Student: How does a nanobody grip a site that mixes greasy and aromatic side chains with exposed charges? The target is an ANTAR domain-containing protein from Nocardiaceae.

Target sequence: MTKGSGGDDDADGSLAITDIPDLCRSVVSLVDVDGAAITVMSGNTRELVYATDAVAQYLDELQFTTGQGPCVDSFDRGTSVLVADLDTEAEEHWPGFAADASNGGASALFAFPLRGGSTVFGVLELYRASTGALSEEFAALAQLTADAAAVSLLEAFAPKLGHTVDKWGSPDISSLGDHRTRPYVNLAVGMITVQLRVSPTEALARLRAAAYSARRPVDDLAREVVERKVRFSADDTASDSTTKGQPS

Starting nanobody: QVQLVESGGGLVQAGGSLRLSCAASGLRFLLYRMGWFRQAPGKEREFVAAIIFIGITNYADSVKGRFTISRDNSKNTQYLQMNSLKPEDTAVYYCAAEELLSLTGGEPKDYWGQGTQVTVSS

Backbone model:
Amino acid sequence: MTKGSGGDDDADGSLAITDIPDLCRSVVSLVDVDGAAITVMSGNTRELVYATDAVAQYLDELQFTTGQGPCVDSFDRGTSVLVADLDTEAEEHWPGFAADASNGGASALFAFPLRGGSTVFGVLELYRASTGALSEEFAALAQLTADAAAVSLLEAFAPKLGHTVDKWGSPDISSLGDHRTRPYVNLAVGMITVQLRVSPTEALARLRAAAYSARRPVDDLAREVVERKVRFSADDTASDSTTKGQPS
Amino acid sequence: QVQLVESGGGLVQAGGSLRLSCAASGLRFLLYRMGWFRQAPGKEREFVAAIIFIGITNYADSVKGRFTISRDNSKNTQYLQMNSLKPEDTAVYYCAAEELLSLTGGEPKDYWGQGTQVTVSS
């Protein structure tokens, strides 16, 4: 396990801005897809926050232009929309979108809502150049990534002020936040679970132990796991259960 | 290139109402926190109200319950409905926009309108 070292000022709006590009790049690395985009939406308007590449950007623009597509439906319904084969599935559901999407370089598209409480305010879009379903594990990781992005965006929109006064006041975001508090911890646990084939309980214990040994907050280490700056490895000794109970 | 243009100010009797508007151009409206500040003669500019694109708002204590901020994202316009106006609400009201996300990594920027006068007479 290694620690990346940057500046120590990690509690301002710059961190939230940095998180969105890193989350998008991380999900592409971790989930079998070719690109990602995050868009915030309100009624009939939208703003692209970040896209990993030109195909992801094109797919976002096409859906807005046509008013049709998996991202539009995911936003409207508040649920994921997973399209393993755009050529065969999209024509029936989104005829204004389907042909142009295939010409843009995507054969599969997976959309996940950005949620705060019951409010949907954006979408994480994943695309793949080839057809194929997203595995249950990778879809879960993608939704956890969308959840982390939602928290990062909400924190940028309405900073936690606790004991400090922003010149713009202290907005009440309680209606948006049930907080799956620790979204990066949840995502890192999911990643460790899949990568090492361990239980979520064991994955969390490993994450906590590493944070303790490094004298770091677990949230900071989890963020580095998600960003692929830190990687856990399996212990391949024959006495794994003994090692876990009484390391020697 | 960013422009914030206020309208709707004027003279009103105490207890009356006004609605201020701020039309924004040259910015990606959803990515900005919109708000209002005011400056009375001889005083420092003070916060009045703010809103983000999903409708989350906050207000200065002195205006809570009397003022309501809203935004129409399709028109790139925000509004301040001012009810039960008092003489101490007399001020120049400024539309403001704060960049919430800087995709280039620079510091977020604030933009300000030229202001509109609100005068509340006894």

Tutor: It must bury nonpolar surface without stranding charges. Every structure and binding change here is a prediction, not a measurement. Numbering is sequential along each chain, not an antibody scheme, and mutations are always the nanobody's.

Student: D110 in CDR3 forms a salt bridge with target K167. Does predicted binding rise after D110->E?

Tutor: Yes, it rises, making this mutant the incumbent, our best so far. Glutamate keeps the bridge and adds a hydrogen bond to target W168, probably thanks to its longer reach.

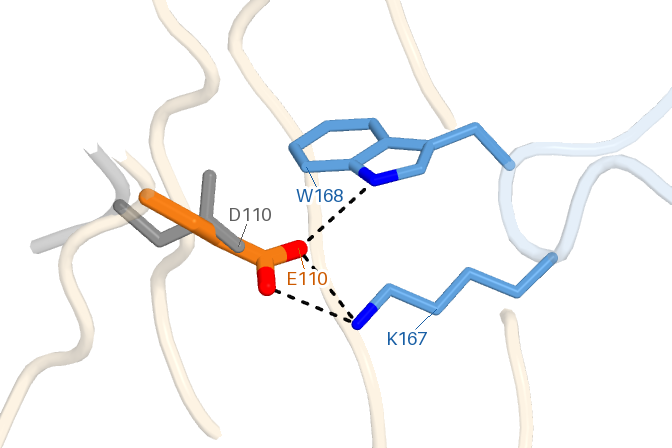
D110->E beside target K167 and W168, with the old side chain gray, the new orange and target residues blue. Only one of the repeated predictions is pictured each time, with dashes for its possible hydrogen bonds; some don't hold up in repeat predictions, and the text doesn't count them.

Student: In CDR3, L100 touches target A156 and F157, and L103 touches target P21 and Y50. Does L100->Y/L103->M help or hurt?

Tutor: It hurts, by prediction. Tyrosine keeps only F157, and methionine meets target L15 instead. Leucines may fit better, though the two mutations can't be separated.

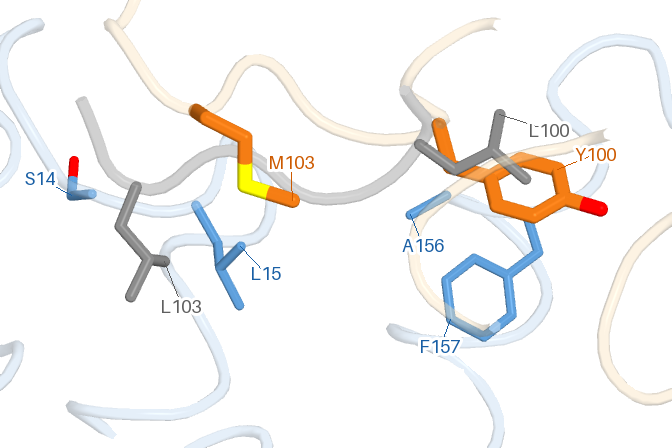
L100->Y/L103->M near target L15, A156 and F157, with the old binder overlaid on the new pose.

Student: E98 in CDR3 rests against target W168. How does E98->P stack up against the incumbent?

Tutor: Behind it in modelled binding. Proline still touches W168, but nanobody L103 loses its contacts, so the constrained backbone may disturb the loop.

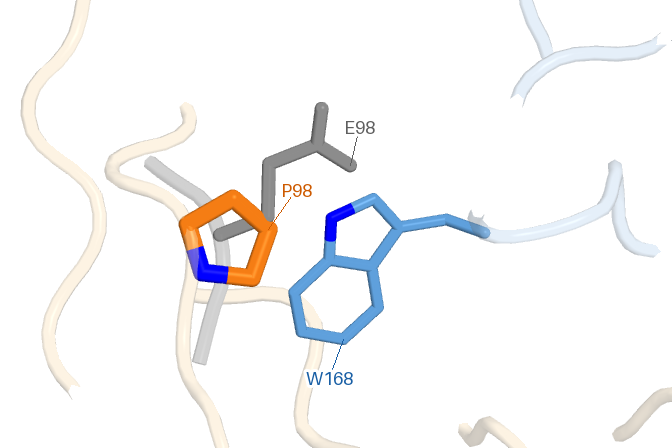
E98->P beside target W168.

Student: In CDR2, A50 touches target W168, while N58 hydrogen-bonds to that residue's backbone and contacts target S170 and P171. Does A50->V/N58->F retain less affinity?

Tutor: Yes, far less is predicted, and no reliable binding arrangement emerges. Added bulk may crowd this loop, and phenylalanine's side chain cannot make that hydrogen bond.

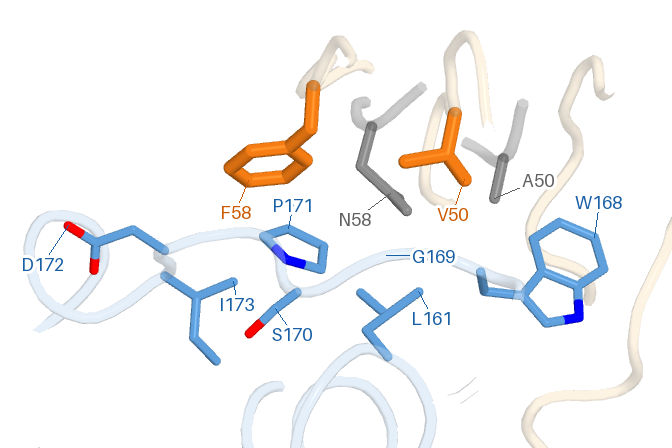
A50->V/N58->F near target W168, S170 and P171.

Student: In CDR3, A96 contacts target W168, and L101 contacts target I17, L153 and F157. Does binding rise after A96->M/L101->M?

Tutor: No, computed binding falls sharply. M96 still meets W168, but M101 loses L153, the nanobody shifts, and its R33 loses a salt bridge to target D166. Perhaps methionine overfills the space beside the tryptophan.

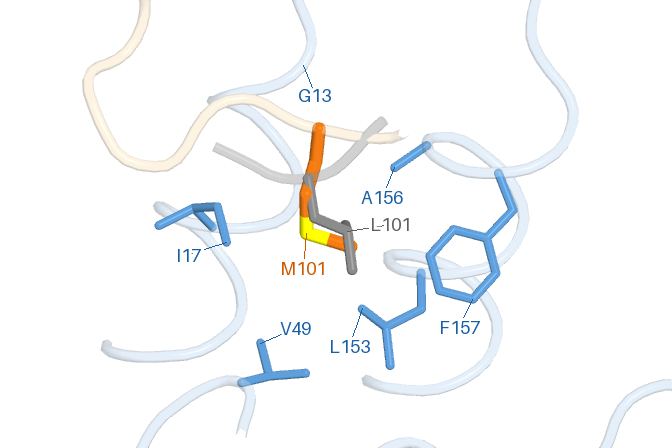
L101->M among target I17, L153 and F157.

Student: Neighboring A97 only grazes target W168. Does A97->L/L101->V help or hurt?

Tutor: It hurts in the model. L97 gains nothing, V101 loses target L153, and nanobody E110 loses its hydrogen bond. Both replacements at 101 miss L153, suggesting leucine's shape suits it here.

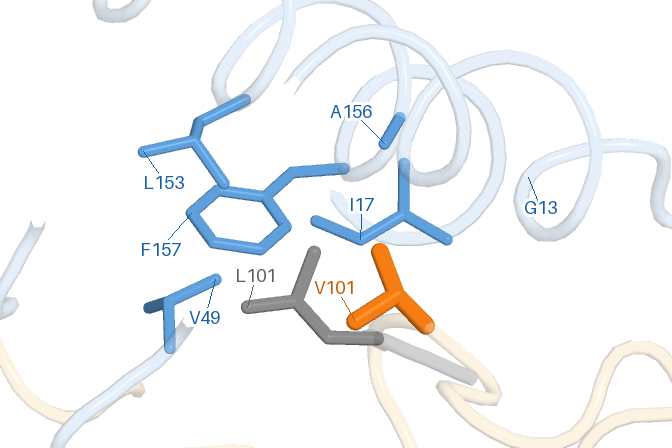
L101->V among target I17, L153 and F157.

Student: I52 in CDR2 leans on target F157, and E110 holds target K167 and W168. How does I52->T/E110->D compare?

Tutor: It trails the incumbent in predicted binding. Threonine hardly reaches F157, and aspartate merely brushes target V165. That fits the earlier preference for glutamate, though lost nonpolar contact may contribute.

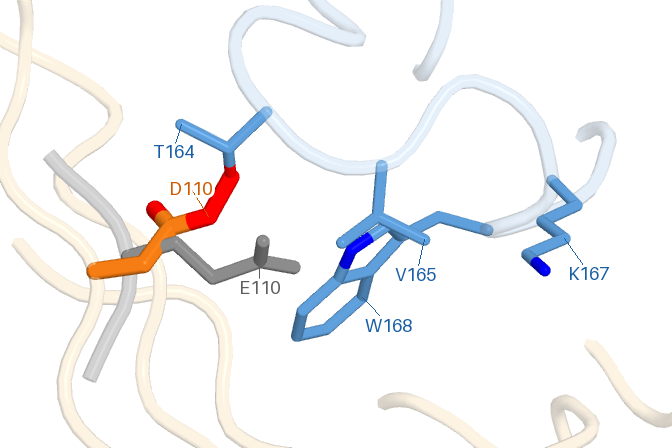
E110->D near target V165, K167 and W168.

Student: L30 in CDR1 lies against target V40, R46 and E47, and E98 against target W168. Does L30->H/E98->K retain less affinity?

Tutor: Yes, much less is expected. The model can't place this mutant with confidence, so contacts offer no explanation and neither mutation can be singled out.

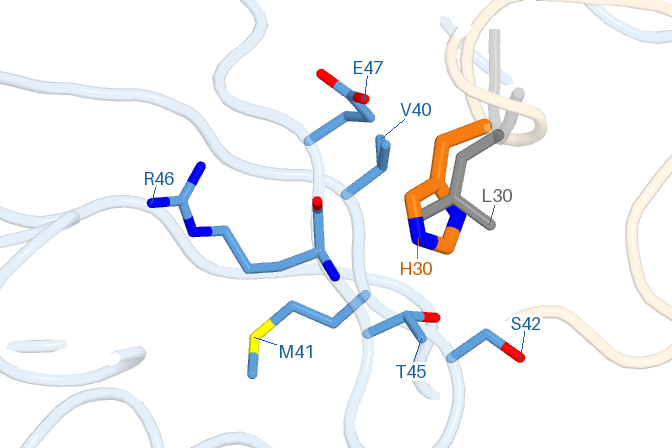
L30->H near target V40, R46 and E47, with the mutant overlaid on the earlier design's pose.

Student: E98 still touches target W168, while E107 in CDR3 has no lasting partner. Does binding rise after E98->R/E107->P?

Tutor: Yes, it is predicted to rise, and this becomes the incumbent. Arginine keeps W168 and forms a salt bridge with target D166, while proline skims target G13 and S14. Charge pairing plausibly helps, but proline may share the credit, and the lysine mutant warns that positive charge is no guarantee.

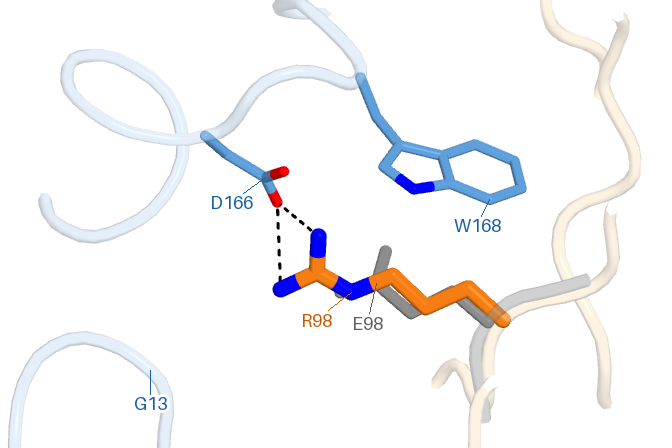
E98->R beside target D166 and W168.

Student: Y32 in CDR1 has no steady contact, and P108 in CDR3 touches target L15. Does Y32->A/P108->D help or hurt?

Tutor: It helps computed binding, so both are carried forward. Alanine only brushes target F157, and aspartate finds no stable partner, so their own contacts don't explain it. The loops may settle differently: nanobody I56, L100 and L103 gain target I173, A156 and L153, respectively.

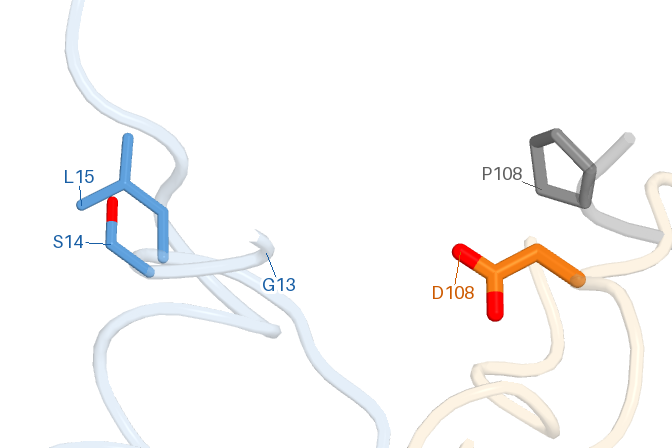
P108->D near target G13, S14 and L15.

Student: L30 now touches target V40, M41, T45, R46 and E47. How does L30->I stack up?

Tutor: Behind the incumbent, the model predicts. Isoleucine misses M41, and nanobody I54 loses target L176. The two residues are equal in size, so branching nearer the backbone probably spoils the fit.

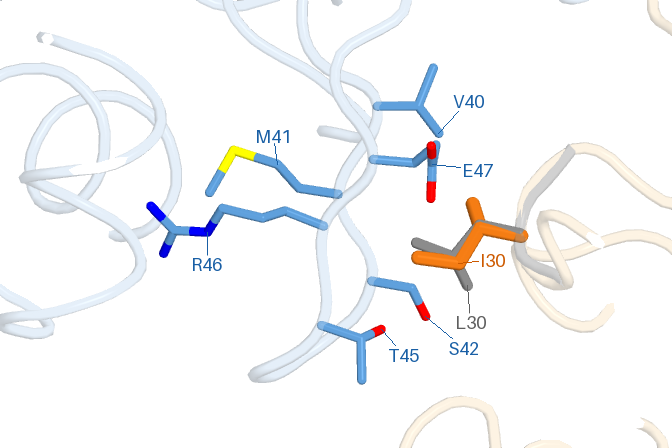
L30->I among target V40, M41, T45, R46 and E47.

Student: I54 in CDR2 contacts target F121 and L176, and N58 holds the target's W168 backbone. Does I54->Y/N58->R retain less affinity?

Tutor: Yes, modelled affinity drops steeply. Tyrosine adds target L154, but arginine loses the hydrogen bond and target P171, touching G169 and S170. Asparagine's short amide may matter, although neither replacement at 58 comes alone.

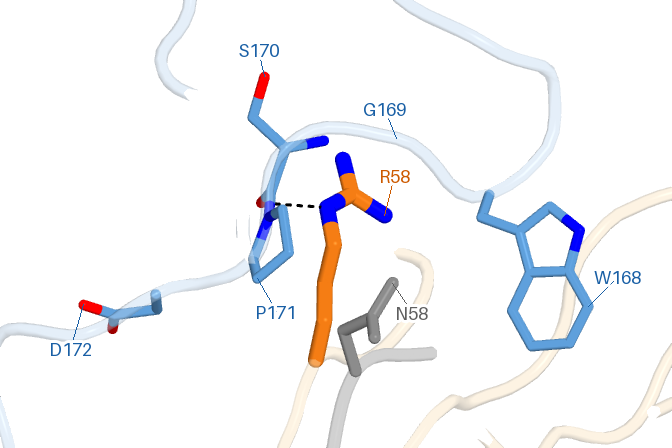
N58->R along target W168, G169, S170 and P171.

Student: R28 in CDR1 forms a salt bridge with target E47 and a hydrogen bond to the target's L48 backbone. L100 touches target A156 and F157. Does binding rise after R28->Y/L100->T?

Tutor: No, the prediction has it falling. Tyrosine touches E47 but makes neither polar link, and threonine loses F157. Either loss could be responsible.

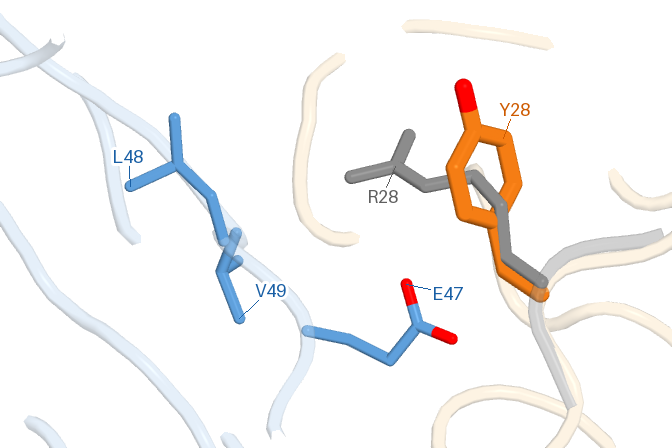
R28->Y beside target E47 and L48.

Student: F53 in CDR2 nestles among target V40, F121 and F157. Does F53->Q help or hurt?

Tutor: It hurts predicted binding badly. Glutamine loses F121, and nanobody A50 loses target W168. A polar amide is presumably a poor substitute for a ring in this greasy patch.

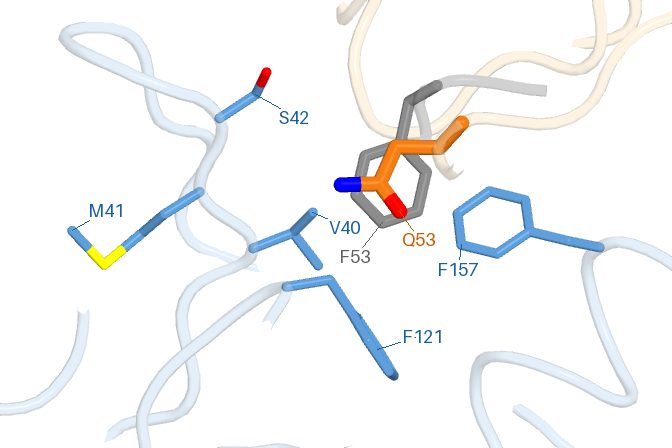
F53->Q among target V40, F121 and F157.

Student: L31 in CDR1 touches target E47, and L103 touches target L153 and A156. Where does L31->T/L103->V stand against the incumbent?

Tutor: Far behind in expected binding. Threonine gains target V40 and hydrogen bonds to E47, as does the nearby CDR1 backbone, but valine only grazes target V49. The new bonds apparently don't repay the lost nonpolar packing.

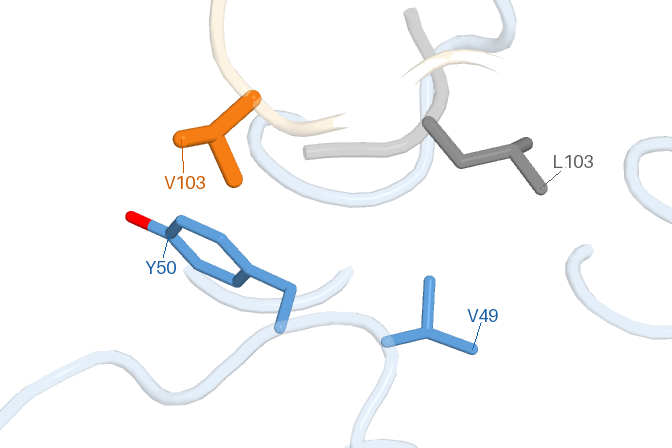
L103->V near target V49 and Y50, with the old binder overlaid on the new pose.

Student: Which design is best overall?

Tutor: The one carrying Y32->A/E98->R/E107->P/P108->D/D110->E. Its interface is modelled confidently, and its predicted binding is far better than the start's.

Final nanobody: QVQLVESGGGLVQAGGSLRLSCAASGLRFLLARMGWFRQAPGKEREFVAAIIFIGITNYADSVKGRFTISRDNSKNTQYLQMNSLKPEDTAVYYCAARELLSLTGGPDKEYWGQGTQVTVSS

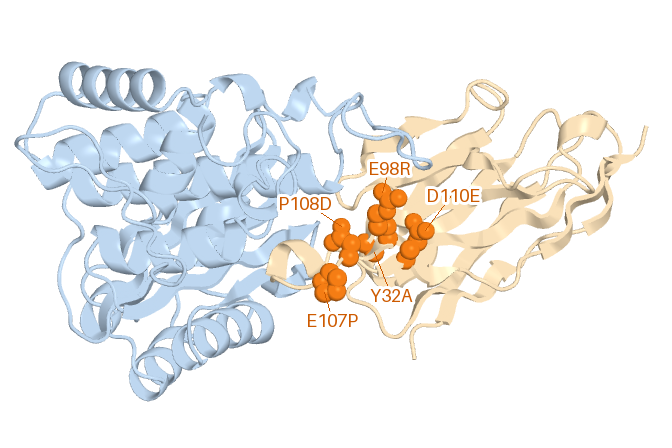
The final complex, target pale blue and binder pale orange, with side chains that differ from the start as orange spheres.

Student: So what does this target want?

Tutor: The predictions favor an aromatic ring at nanobody 53 against target V40, F121 and F157, with isoleucines at 52 and 54 and leucines at 100 and 103 covering nearby nonpolar surface. Around target W168, they favor small residues at 50 and 96, asparagine at 58, arginine at 98 pairing with target D166, and glutamate at 110 reaching target K167. Near target E47, they favor arginine at 28 and leucine at 30.

The evidence is cleanest at 30, 53 and 110, where single mutations isolate the preference. The predictions discourage proline at 98, crowding around W168, and trading well-fitted nonpolar side chains for shorter or more polar ones.